We start with an antibody Fv set against the SUEL-type lectin domain of latrophilin Cirl from Drosophila ananassae. The structures and binding effects here are computed, not measured, and may be mistaken.

Starting design: VH: QVQLVQSGAEVKKPGSSVKVSCKASGYTFTDDDISWVRQAPGQGLEYLGIIALDVDATNYNEKFKGRVTITADKSTSTAYMELSSLRSEDTAVYYCARENENYPSGQTPDDVWGQGTMVTVSS VL: DVVMTQSPLSLPVTLGQPASISCRSSQSLQANNGHHLLYWFQQRPGQSPRRLIYKASKLDSGVPDRFSGSGSGTDFTLKISRVEAEDVGVYYCMQDLHDPDTFGQGTKLEIK

Target: ACEGKKLTIECDPGDVINLIRANYGRFSITICNDHGNVEWSVNCMFPKSLTVLNSRCAHKQSCSVLAATSMFGDPCPGTHKYLEAHYQCI

HC and LC mark the binder's heavy and light chains, and numbering runs sequentially along each chain, without an antibody scheme.

The light chain lies along target G4 to E10, pairing backbones and forming salt bridges with target K6 and E10. The third heavy-chain loop, CDR-H3, follows the strand from target Q61 to S64. HC D33 and HC D54 meet the positive charge of target R56, on a helix. This design is our current lead.

## HC V55I and LC H35K

Judged against the current lead, the candidate with HC V55I and LC H35K has a slightly firmer predicted hold. In CDR-H2, valine only grazes target V52, R56 and M71, while the longer isoleucine rests against them. In CDR-L1, lysine turns a hydrogen bond with target E10 into a salt bridge. Either could help, and both carry forward.

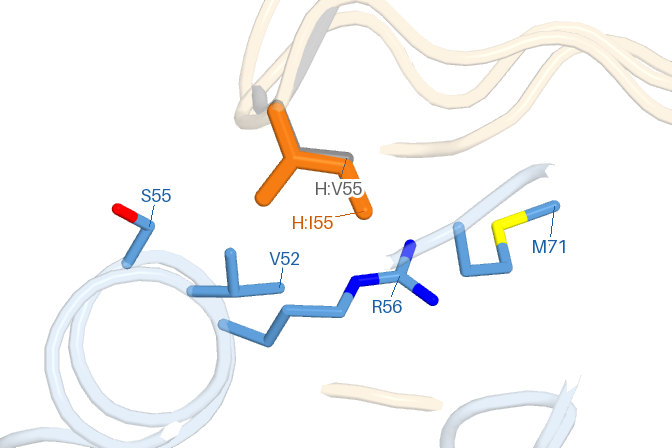
HC V55I beside target V52, S55, R56 and M71, with the old side chain gray, the new one orange and the target blue. Here and below, any dashes link polar atoms that lie close in one sampled model; the discussion ignores those that don't recur across predictions.

## LC D99N

Next comes LC D99N, and predicted binding stays about level. This CDR-L3 residue bonds to target G4 backbone to backbone and leans on target G4 and L66. Asparagine does the same, so the charge seems dispensable. We keep the current lead.

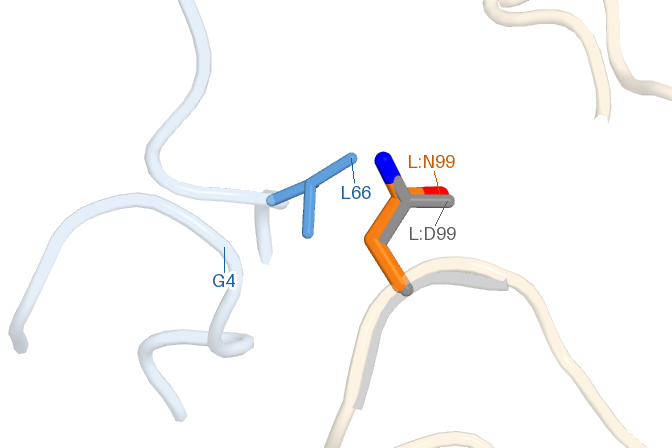
LC D99N with target G4 and L66.

## HC S105P

HC S105P leaves the modelled hold slightly tighter. Serine, in CDR-H3, hydrogen-bonds to the backbone of target G14. Proline gives that up and nestles against target G14, V16 and Q61, while HC G106 loses its bond to target Q61. Broader packing, perhaps with a stiffer loop, seems to outweigh those losses. We carry proline forward.

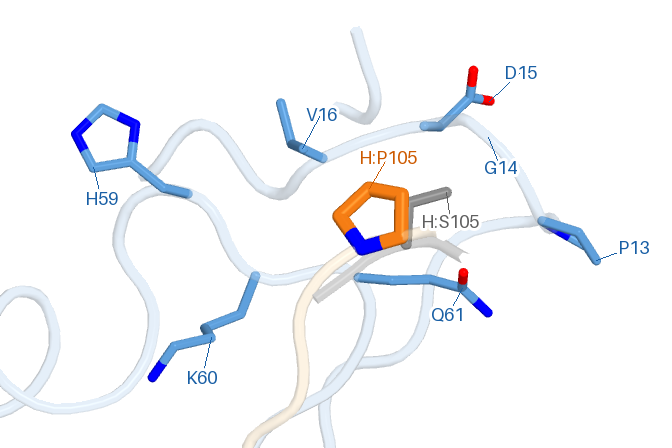
HC S105P with target G14, V16 and Q61.

## HC N59T and HC G106R

According to the model, HC N59T with HC G106R decreases binding. Threonine, in CDR-H2, keeps the hydrogen bond to target S70 and the contact with target L66, but fits less closely against that serine. Arginine finds no steady partner and may restrict a loop that glycine left flexible. We can't separate the effects, and neither substitution stays.

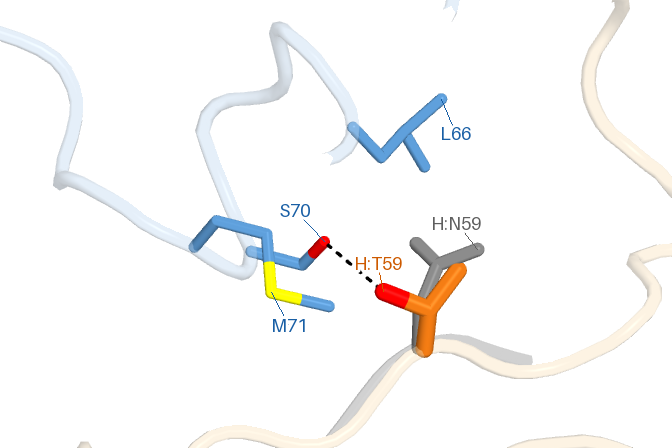
HC N59T with target L66, S70 and M71.

## LC H36N and LC D99N

When you put in LC H36N and LC D99N, predicted affinity roughly holds. LC position 36 makes no lasting target contact either way, and LC N99 preserves the backbone bond to target G4. The current lead stands.

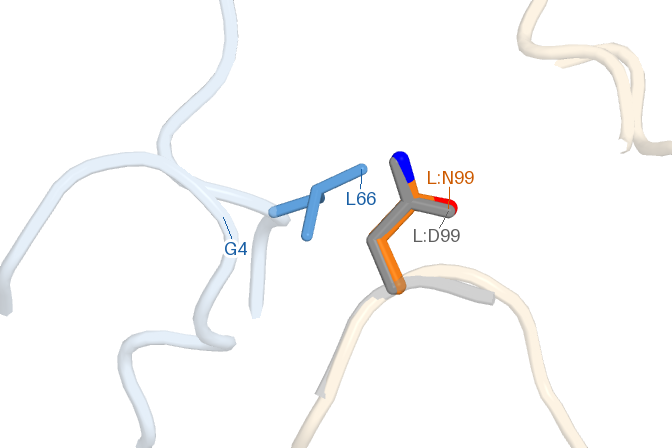
LC D99N beside target G4 and L66.

## LC L59R

Against the current lead, LC L59R gives a predicted hold neither much firmer nor looser. Neither leucine nor arginine engages the target from this CDR-L2 position, so the added charge presumably has little to act on. Leucine stays.

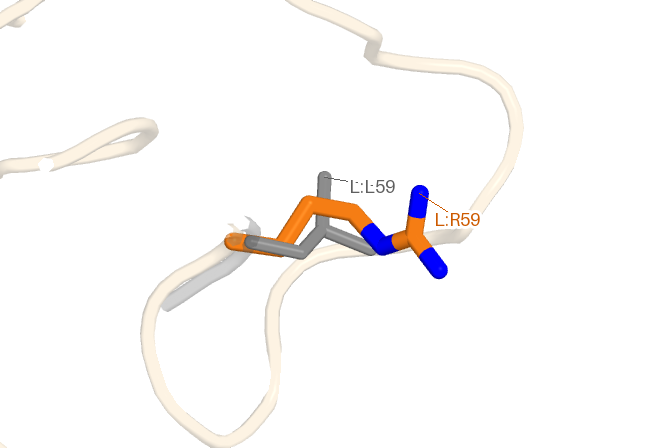
LC L59R, with no target residue near enough to draw.

## HC A52Q and HC D54Y

Now take HC A52Q with HC D54Y: predicted binding deteriorates sharply. Glutamine hydrogen-bonds to target R56, which alanine hardly reaches. But tyrosine abandons the salt bridge to that arginine and lies against target S55, while HC I55 and HC A57 lose packing. Lost charge pairing and a crowded CDR-H2 are both plausible causes. We drop the pair.

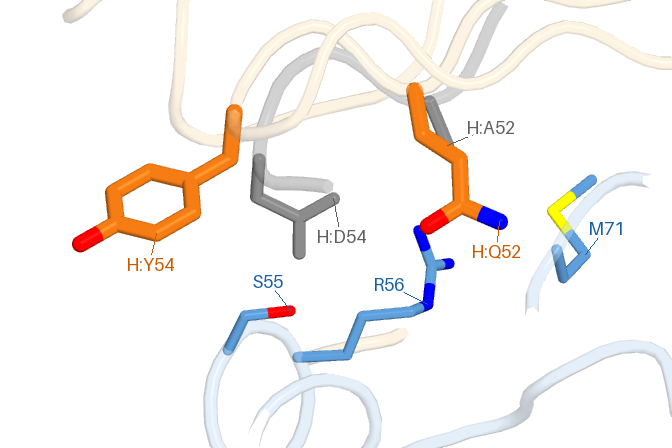
HC A52Q and HC D54Y with target S55, R56 and M71.

## HC A52V and HC P104G

HC A52V with HC P104G leaves the computed hold about as it was. Valine adds contact with target R56 and M71, though HC D54 sits less snugly against the arginine. Glycine, like proline, only skims target H59, K60 and Q61. Neither is kept.

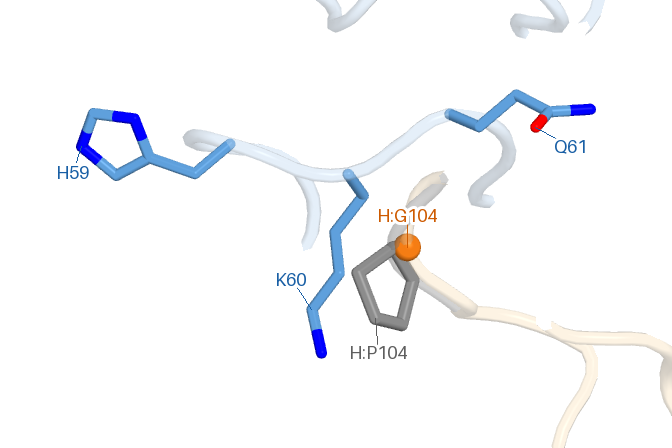
HC P104G with target H59, K60 and Q61.

## LC K35Y and LC H98V

In the model, LC K35Y with LC H98V leaves binding essentially unaffected. Tyrosine touches target E10 without a salt bridge, and a new hydrogen bond from HC Y103 to that glutamate may compensate. Valine takes over histidine's contact with target K5. The current lead stays.

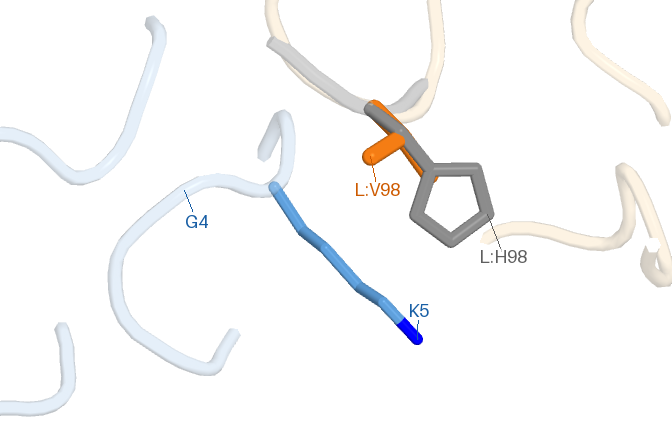
LC H98V with target G4 and K5.

## HC N102F

When you introduce HC N102F, predicted affinity falls slightly. Asparagine sits against target C63 and bonds to the backbone of target S64, whereas phenylalanine turns to target K60. HC Y103 loses its backbone pairing, and HC E101 its salt bridge to target K6, suggesting that the ring displaces CDR-H3. We keep asparagine.

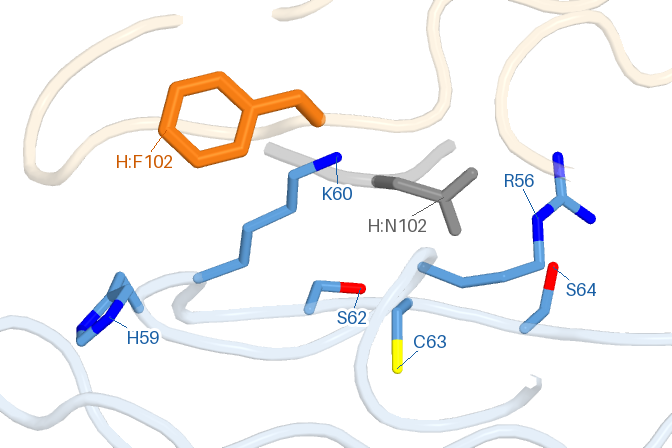
HC N102F with target K60, S62, C63 and S64.

## HC Y103H and LC N32I

Compared with the current lead, the candidate with HC Y103H and LC N32I has a looser predicted hold. Histidine preserves the backbone pairing with target Q61 and S62. Isoleucine, in CDR-L1, cannot make asparagine's hydrogen bond to the backbone of target T8, and leaves target L7 and T8 for A1. That shift may matter, but the substitutions come together. Both are dropped.

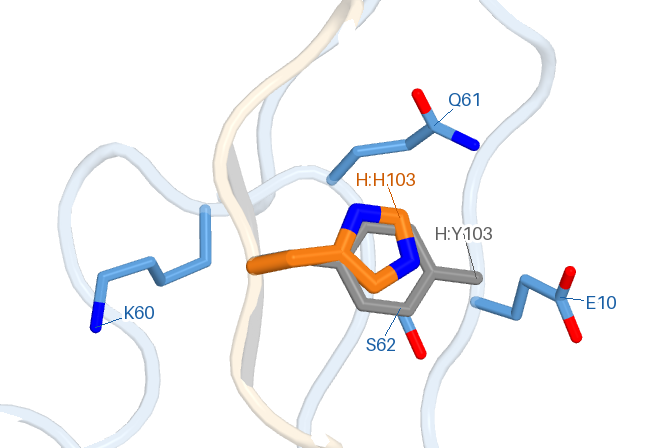
HC Y103H with target E10, K60, Q61 and S62.

## HC D54S and LC N32T

With HC D54S and LC N32T, predicted binding persists nearly unchanged. Serine trades the salt bridge to target R56 for a hydrogen bond, threonine loses the bond to target T8, and LC K35 loses its bridge to target E10. New CDR-H3 backbone bonds to target K60 and S62 may offset this. The current lead stands.

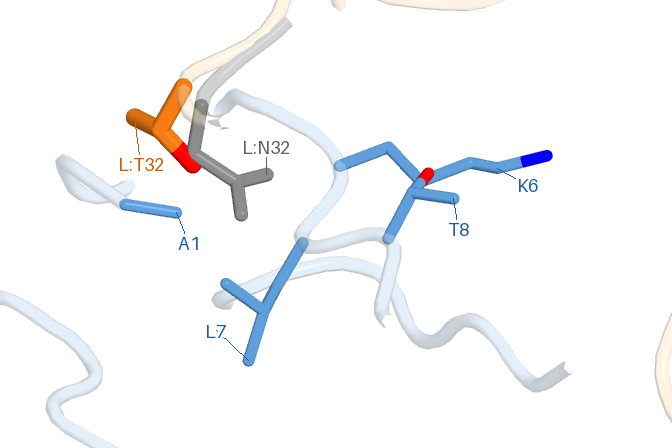
LC N32T with target A1, K6, L7 and T8.

## LC N32Y

LC N32Y leaves the modelled hold slightly looser. Tyrosine exchanges target L7 and T8 for A1 and K5, and bonds to the backbone of target C2. The bridge from LC K35 to target E10 also goes, so the bulky ring may unsettle CDR-L1. Asparagine stays.

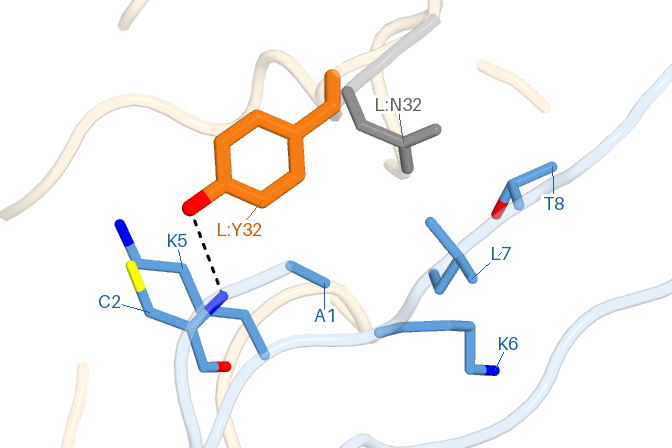
LC N32Y with target A1, C2, K5, L7 and T8.

## HC D32A and HC D111V

According to the model, HC D32A with HC D111V increases binding. Neither position, in CDR-H1 and CDR-H3 respectively, steadily touches the target before or after. HC N102 gains a backbone bond to target K60, but weaker candidates gain it too, so the contacts don't explain the result. Removing negative charge might alter loop shape or electrostatics. Both substitutions carry forward.

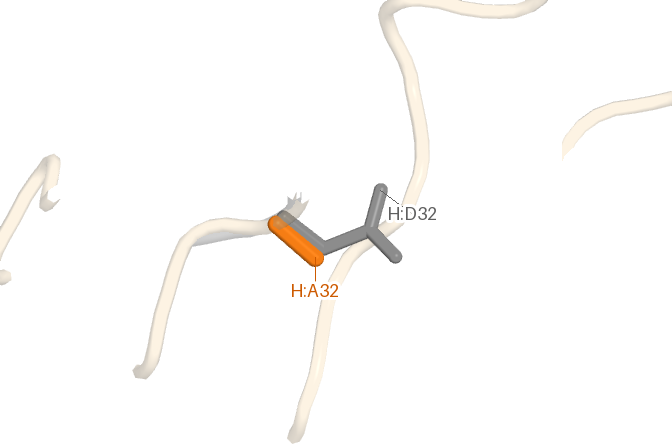
HC D32A, with no target residue close enough to show.

## LC Q30V and LC D99N

When you add LC Q30V and LC D99N, expected affinity stays about the same. LC position 30 has no stable target contact in either form, and LC N99 again keeps its contacts with target G4 and L66. We adopt neither.

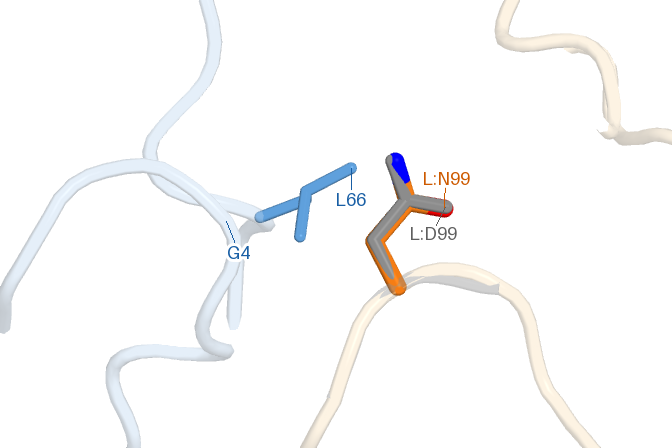
LC D99N near target G4 and L66.

## HC N102L

Judged against the current lead, HC N102L has much the same predicted hold. Leucine loses the bonds to target K60 and S64, but stays against target C63 and reaches target R56. New hydrogen bonds from its neighbours may compensate, and unlike phenylalanine it spares the backbone pairing of HC Y103. We keep asparagine.

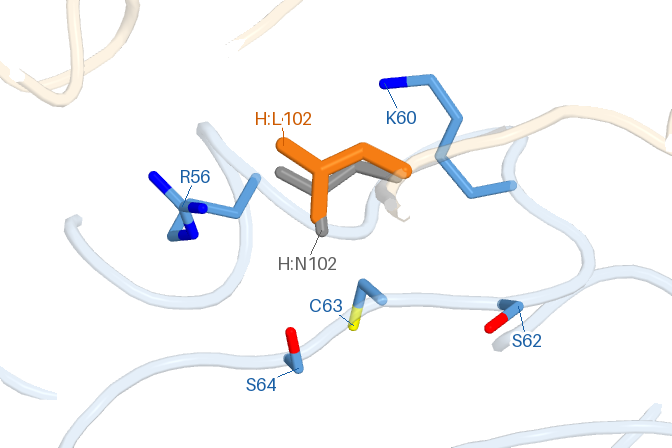
HC N102L with target R56, K60, C63 and S64.

## What this target wants

The best design combines HC D32A, V55I, S105P and D111V with LC H35K. It is predicted to bind far better than the start, with moderate confidence in the modelled interface.

Final design: VH: QVQLVQSGAEVKKPGSSVKVSCKASGYTFTDADISWVRQAPGQGLEYLGIIALDIDATNYNEKFKGRVTITADKSTSTAYMELSSLRSEDTAVYYCARENENYPPGQTPDVVWGQGTMVTVSS VL: DVVMTQSPLSLPVTLGQPASISCRSSQSLQANNGKHLLYWFQQRPGQSPRRLIYKASKLDSGVPDRFSGSGSGTDFTLKISRVEAEDVGVYYCMQDLHDPDTFGQGTKLEIK

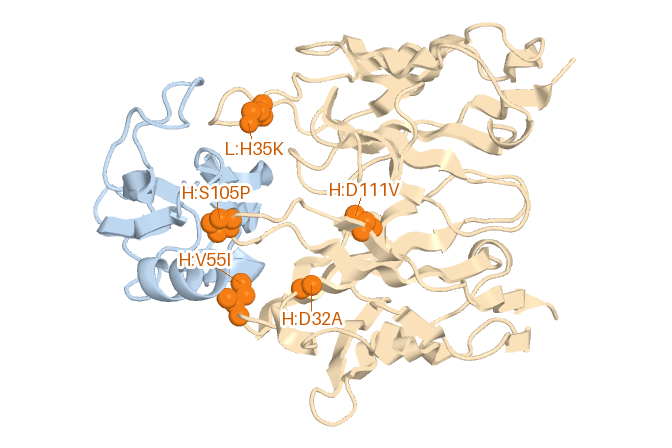
The final complex, with the target pale blue, the binder pale orange and the substituted side chains as orange spheres.

The predictions favor a binder that pairs with the target's backbone: HC Y103 with target Q61 and S62, LC L97 with target K6, and LC D99 with target G4. Around that, they favor complementary charge, with HC D33 and HC D54 at target R56, LC D96 at target K6, and LC K35 and LC K55 at target E10. Some candidates lose a salt bridge at no apparent cost, so not every bridge looks essential.

They also favor modest nonpolar side chains: proline at HC 105 and, on the evidence of paired substitutions only, isoleucine at HC 55 and alanine and valine in place of the acids at HC 32 and 111. Asparagine suits LC 32 and HC 102, where it reaches the target's backbone, though HC 102 also accepts leucine.

What they disfavor is mostly bulk: the aromatic rings tried at LC 32 and HC 102, and above all HC A52Q with HC D54Y beside target R56. They also argue against HC N59T with HC G106R, and HC Y103H with LC N32I.